Side-chain swaps in a nanobody against an Sm domain-containing protein

The starting design was a 121-residue nanobody (VHH), modelled against the strands and neighbouring loops of an Sm domain-containing protein from the TACK group of archaea.

Target sequence, possibly one domain of the protein: MESNRRPLKSLLKNLNNVVQVKLKNDLEYKGRMVQCDSYMNLIMDHATEHRGGELTANYGYIFVRGNNILYITVPNA

Starting nanobody: QVQLQESGGGLVQPGGSLRLSCAASGFTLSNYNMSWVRQAPGEGREWVSTIFGSDGSIYYADSVEGRFTIARDNVKNTLYLLMDSLKSDDTAVYYCARDPDTGGVVVFHYWGQGTQVTVSS

The two are predicted to dock like this:
């Protein structure tokens, strides 16, 4: 798989920051991103799951598959 | 009862190899997302690799890709981590973890007790 350096560069600026991740299945996760890779897979800590703005779970430490991500909202571009 | 038992750790020189095992009981390993996560002394957890139960997709952390291989043996109900070209930075306690497949997110619900890998220079 070819790496996508522009989105990865922005993502790397946000290591250890709280990010919001919207998945293609309409779930949203908010938490601290502690790892990411060139496939846009993420590891998040203190992660909460939301659907339609409503908290549905508090998972903590999670792995998010990059191919399921619709978009990521980060504090630092 | 769900149990995960890691083994195969040890002391190895840089450049060496190890195979870690995670014996699973109380569930069918191939029905779940299975992961390796490691923790070095004084550090936070570091995700290493995941194999997804639903489609068999495999992912590695960039720090280990090309050197480590995750595999499962469904007959023995055992997860493996084959580690090659080991470096001092790979020194850690390695845990296997289980998660139900919940739409592309791995939650790491159950953890083993860990197995120590020490790579001494």
């Amino acid at each position: 798989m070819e790496s996508n350096r522009r989105p990865l560069k922005s993502l790397l600026k946000n290591l250890n920051n709280v990010v919001q991740v919207k998945l293609k299945n309409d779930l949203e996760y908010k938490g601290r991103m502690v790892q990411c890779d060139s496939y846009m897979n993420l590891i998040m800590d203190h992660a909460t799951e939301h659907r339609g703005g409503e908290l549905t779970a508090n998972y903590g430490y999670i792995f998010v598959r990059g191919n399921n991500i619709l978009y990521i909202t980060v504090p630092n571009a | 009862q769900v149990q995960l038992q890691e083994s195969g750790g040890g002391l190895v020189q840089p450049g060496g190899s190890l195979r870690l095992s995670c014996a699973a009981s109380g569930f069918t390993l191939s029905n779940y997302n299975m992961s390796w996560v490691r923790q070095a002394p004084g550090e936070g957890r570091e995700w290493v690799s995941t194999i997804f139960g639903s489609d068999g997709s495999i992912y590695y952390a960039d720090s280990v890709e090309g050197r480590f291989t995750i595999a499962r043996d469904n007959v023995k109900n055992t997860l493996y981590l084959l580690m090659d070209s080991l470096k001092s930075d790979d020194t850690a306690v390695y845990y296997c973890a289980r998660d139900p497949d919940t739409g592309g997110v791995v939650v790491f619900h159950y953890w083993g007790q860990g197995t120590q890998v020490t790579v001494s220079s």

Numbering runs sequentially along each chain and follows no antibody scheme. All structures and outcomes came from comparing computed models, and none was measured.

The binder's CDR3 lay along a target strand, with backbone hydrogen bonds from Gly104 to target Arg65 and from Val106 to target Phe63. Binder Val105, Val107 and Phe108 covered a largely hydrophobic surface made of target Tyr29, Ile43, Tyr59, Tyr61, Ile62 and Phe63. In CDR2, Phe52, Asp55 and Ser57 gathered around target Arg65, and the binder's own Tyr59 rested on target Asn41. Framework residues Arg45, Trp47 and Asp62 also touched the target.

1. Annotation for binder swaps Asp101→Asn and Thr102→Asn: predicted affinity-enhancing relative to the start. Neither CDR3 position held a steady target contact before or after. Elsewhere, binder Phe108 gained a backbone hydrogen bond with target Tyr61, and binder Tyr59 came against target Arg65, which lost its hydrogen bond to binder Ser57. The effect may have been indirect, through the shape of the loop. Both swaps were carried forward.

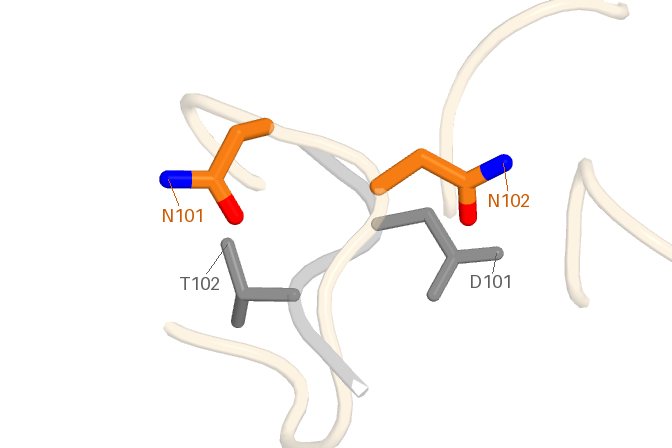
Asp101→Asn and Thr102→Asn, with the old binder laid onto the new pose, old side chains in gray and new ones in orange, and no target residue (blue in close-ups) near enough to draw. In every panel, a dashed line is a polar contact in that particular model; the discussion ignores those that don't recur across predictions.

2. Predicted binding change for Val105→Tyr with Val106→Phe: a large decrease from the best design so far. In that design, Val105 of CDR3 lay against target Tyr29, Tyr59 and Val64. The tyrosine hydrogen-bonded to target Tyr29 and reached Leu27, but left the other two. Binder Phe106 kept the valine's contacts with target Phe63. The rings may have fitted this surface less closely than the compact valines, and neither was kept.

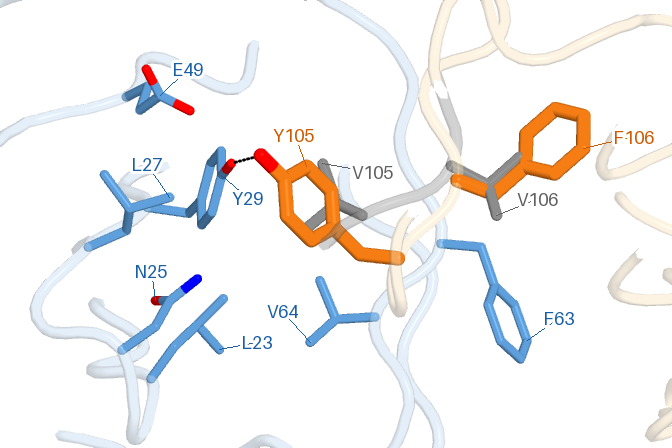
Val105→Tyr and Val106→Phe with target Leu23, Asn25, Leu27, Tyr29, Glu49, Phe63 and Val64.

3. Asp55→Tyr with Tyr59→Thr was predicted to render the binder far less potent at binding the target. In CDR2, Tyr55 offered no steady contact in place of the salt bridge to target Arg65. Thr59 only grazed target Asn41 and Phe63, whereas the old ring had lain against both and against Arg65. New hydrogen bonds from binder Asp62 to target Ser38 apparently did not compensate. The pair was dropped.

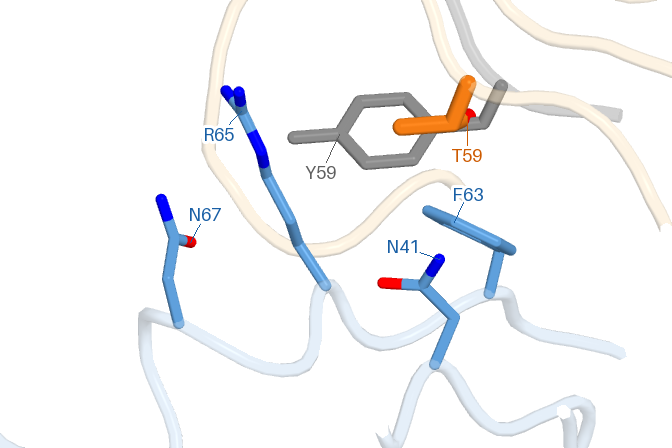
Tyr59→Thr with target Asn41, Phe63, Arg65 and Asn67.

4. Annotation for Phe52→Val: strongly affinity-reducing in the prediction. This CDR2 ring had rested on target Phe63 and Arg65, and with valine the nanobody could not be placed reliably. A short branched side chain probably could not span those two residues. Phe52 stayed.

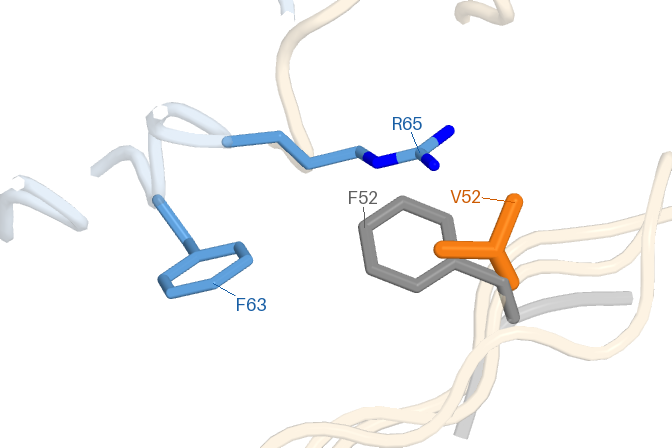
Phe52→Val with target Phe63 and Arg65.

5. Computed binding change for Ser54→Arg with Val106→Ile: a decrease. Binder Ser54 had brushed target Arg65, whereas the arginine found no steady partner. Ile106 preserved the backbone bond and side-chain contact with target Phe63, but binder Tyr59 left target Phe63 and Arg65 and met Tyr39. Added positive charge near target Arg65 or added bulk beside Phe63 could have been responsible. Both swaps were set aside.

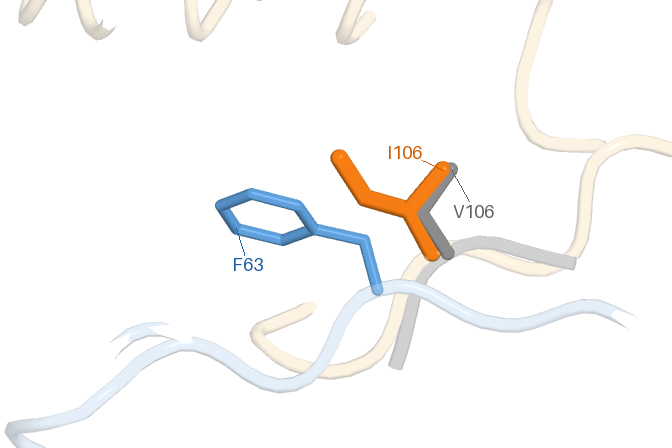
Val106→Ile with target Phe63.

6. Tyr59→Asp was expected to make the nanobody a weaker binder than the best design so far. The aspartate gave up the ring's contacts with target Asn41 and Phe63 and formed a salt bridge to Arg65, while binder Asp55 lost its own bridge to that residue. One salt bridge thus seemed to replace another at the cost of an aromatic contact, despite some new hydrogen bonds elsewhere. The swap was not kept.

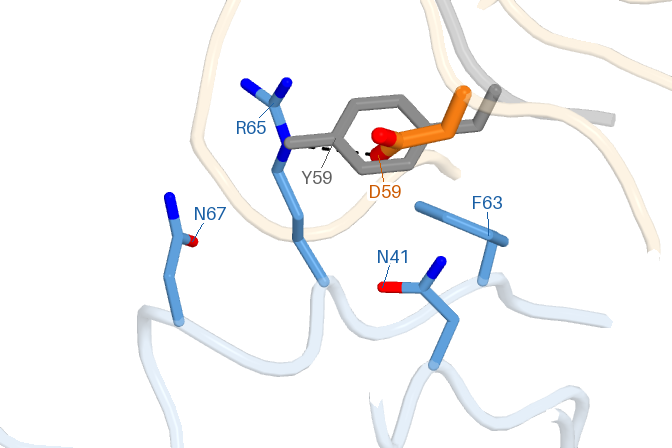
Tyr59→Asp with target Asn41, Phe63, Arg65 and Asn67.

7. Annotation for Phe52→Glu with Tyr59→Leu: predicted to be sharply affinity-reducing. Both CDR2 rings had touched target Phe63 and Arg65. The variant had no dependable placement, so its contacts could not be read. Removing both rings from one patch was a plausible cause, though their shares could not be separated. The best design so far was unchanged.

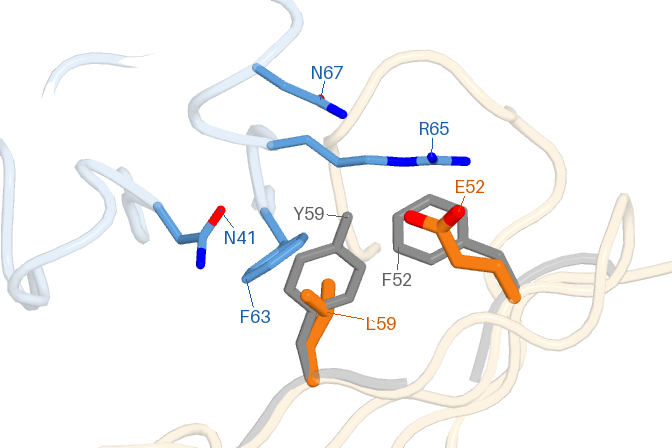
Phe52→Glu and Tyr59→Leu, with the variant laid onto the earlier design's pose, beside target Asn41, Phe63, Arg65 and Asn67.

8. Modelled binding change for Val107→Pro with Phe108→Met: a large decrease. In CDR3, Val107 had met target Tyr59, and Phe108 had nestled among target Ile43, Tyr61, Ile62 and Phe63. The variant's position on the target was uncertain. Proline may have distorted the paired backbone, and methionine may have filled the ring's site poorly. Neither was carried forward.

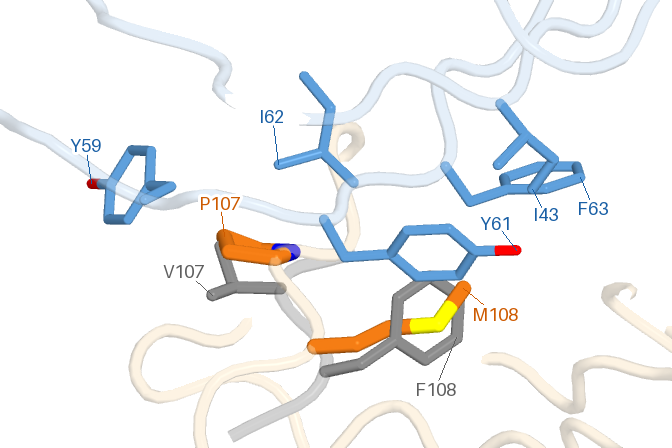
Val107→Pro and Phe108→Met with target Ile43, Tyr59, Tyr61, Ile62 and Phe63.

9. Tyr59→Arg rendered the binder much less potent in predicted binding. The tyrosine's contacts with target Asn41, Phe63 and Arg65 gave way to one with Tyr39, and the new positive charge sat close to target Arg65. Binder Gly104 regained a backbone hydrogen bond while Phe108 lost one. Charge repulsion on top of the missing ring might explain why arginine fared worse than aspartate. The swap was dropped.

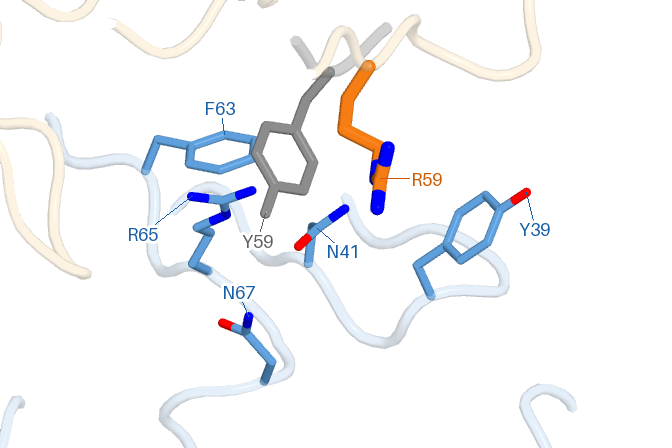
Tyr59→Arg with target Tyr39, Asn41, Phe63, Arg65 and Asn67.

10. Annotation for Asp55→Gly: strongly affinity-reducing, as computed. The salt bridge to target Arg65 disappeared, and glycine made no lasting contact, although binder Tyr59 gained a hydrogen bond to that arginine. Unlike step 3, this step isolated position 55. It suggested that the charge pair mattered, with extra loop flexibility a possible further cost. Asp55 was retained.

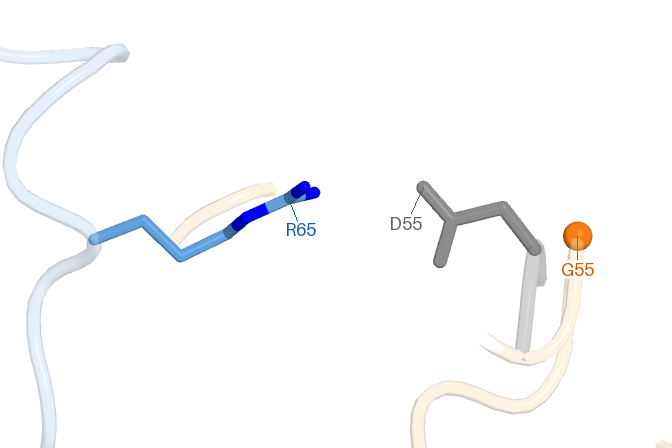
Asp55→Gly with target Arg65.

11. Predicted binding change for Phe52→Tyr: an increase. The ring still lay against target Phe63 and Arg65, and its new hydroxyl hydrogen-bonded to Arg65. Tyrosine appeared to preserve the flat surface that valine had lacked while adding a polar partner for the arginine. This variant became the best design so far.

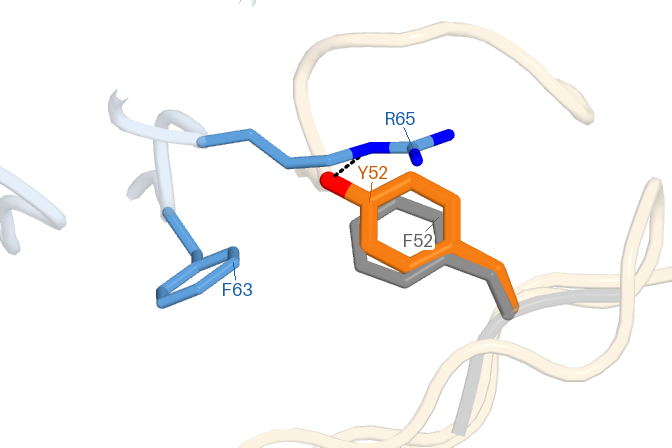
Phe52→Tyr with target Phe63 and Arg65.

12. Val106→Leu with Phe108→Val was predicted to leave the binder far weaker than the best design so far. The original CDR3 residues had made backbone bonds to target Phe63 and Tyr61, respectively, and the variant yielded no trustworthy arrangement of the complex. Loss of the broad Phe108 contact would fit step 8 as well, but that residue was never swapped alone. Both swaps were discarded.

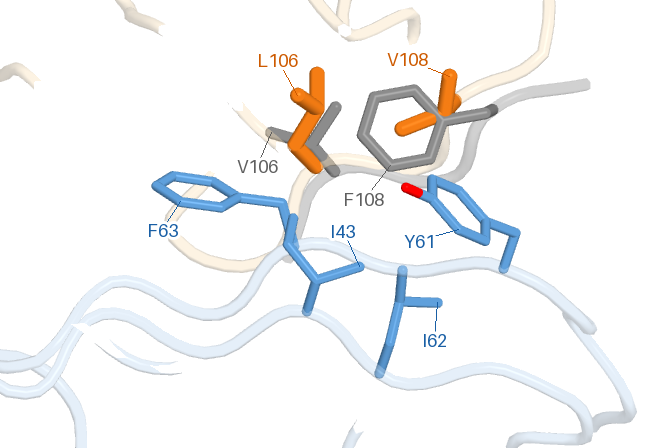
Val106→Leu and Phe108→Val with target Ile43, Tyr61, Ile62 and Phe63.

13. Annotation for Gly104→Trp with Val105→Tyr: modelled as greatly affinity-reducing. Binder Gly104 had skimmed target Phe63, Arg65 and Asn68, while Val105 sat against target Tyr29, Ile62 and Val64. How the variant would sit remained unresolved. Two large rings may have crowded this stretch of CDR3, or the loop may have needed glycine's backbone freedom. Neither was kept.

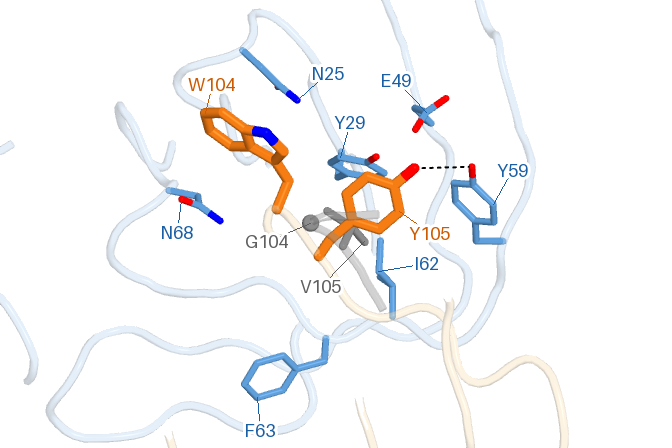
Gly104→Trp and Val105→Tyr with target Asn25, Tyr29, Glu49, Tyr59, Ile62, Phe63 and Asn68.

14. Expected binding change for Tyr52→Phe with Ser54→Tyr: a decrease. Binder Phe52 kept the ring contacts but lost the hydrogen bond to target Arg65, and Tyr54 made no steady contact where serine had lightly touched that arginine. Undoing step 11 could have accounted for the result, so the effect of Tyr54 itself stayed unclear. Tyr52 and Ser54 remained.

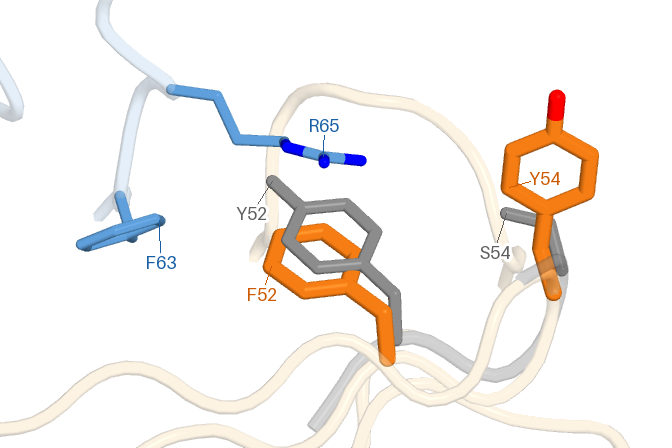
Tyr52→Phe and Ser54→Tyr with target Phe63 and Arg65.

15. Tyr59→Phe with Pro100→Leu was predicted to render the binder far more potent at binding the target. Binder Phe59 held the same contacts with target Asn41, Phe63 and Arg65. In CDR3, Leu100 reached the target's Tyr59, whereas proline had had no steady partner. Binder Tyr52 lost its hydrogen bond to target Arg65, so that bond was apparently dispensable here. The added hydrophobic contact was a plausible source of the gain, but neither swap was tested alone. Both were carried forward.

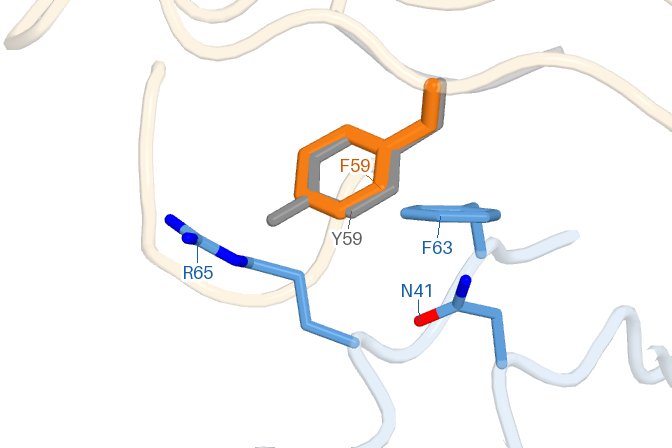
Tyr59→Phe with target Asn41, Phe63 and Arg65.

16. Annotation for Val106→Trp with Val107→Glu: predicted strongly affinity-reducing. Binder Val106 had lain on target Phe63, and Val107 on target Tyr59 and Ile62. No reliable binding geometry emerged for the variant. Tryptophan may have been too bulky, and glutamate would have brought a charge onto a mostly nonpolar surface. The pair was not kept.

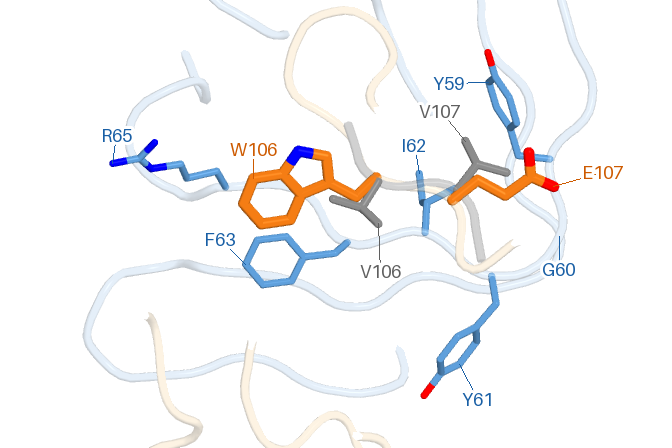
Val106→Trp and Val107→Glu with target Tyr59, Gly60, Tyr61, Ile62, Phe63 and Arg65.

The best design overall was that of step 15, carrying Phe52→Tyr, Tyr59→Phe, Pro100→Leu, Asp101→Asn and Thr102→Asn. It ranked far above the start, and its interface was predicted with confidence.

Final nanobody: QVQLQESGGGLVQPGGSLRLSCAASGFTLSNYNMSWVRQAPGEGREWVSTIYGSDGSIFYADSVEGRFTIARDNVKNTLYLLMDSLKSDDTAVYYCARDLNNGGVVVFHYWGQGTQVTVSS

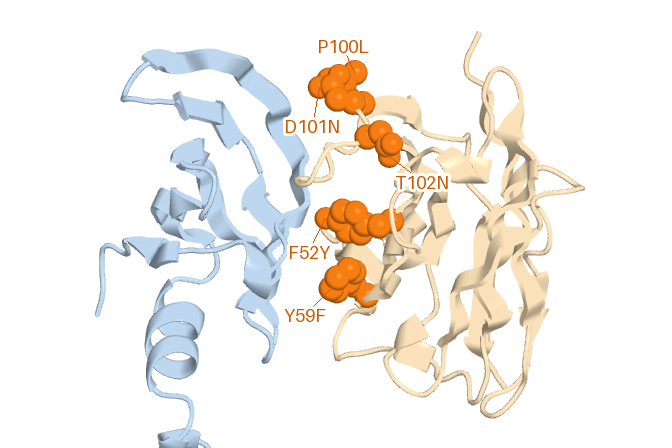
The whole final complex, with the target in pale blue, the binder in pale orange and the side chains that differ from the start as orange spheres.

Against this target, the predictions favored a CDR3 that paired its backbone with target Tyr61 and Phe63 and covered the surrounding surface with hydrophobic side chains. That meant glycine at binder position 104, compact valines at 105 to 107 and phenylalanine at 108. Leu100 and the asparagines at 101 and 102 belonged to favored variants, though all the CDR3 evidence came from paired swaps. The framework, never varied, completed the patch, with binder Val37, Arg45 and Trp111 on target Tyr61 and binder Trp47 on target Ile43 and Phe63.

Around target Phe63 and Arg65, the predictions favored aromatic rings at binder positions 52 and 59, preferably tyrosine at 52, and an aspartate at 55 to pair with the arginine. They disfavored removing that aspartate, trading either ring for a small or charged side chain, placing positive charge beside target Arg65, and pairs of swaps that brought bulky rings, proline or charge into binder positions 104 to 107.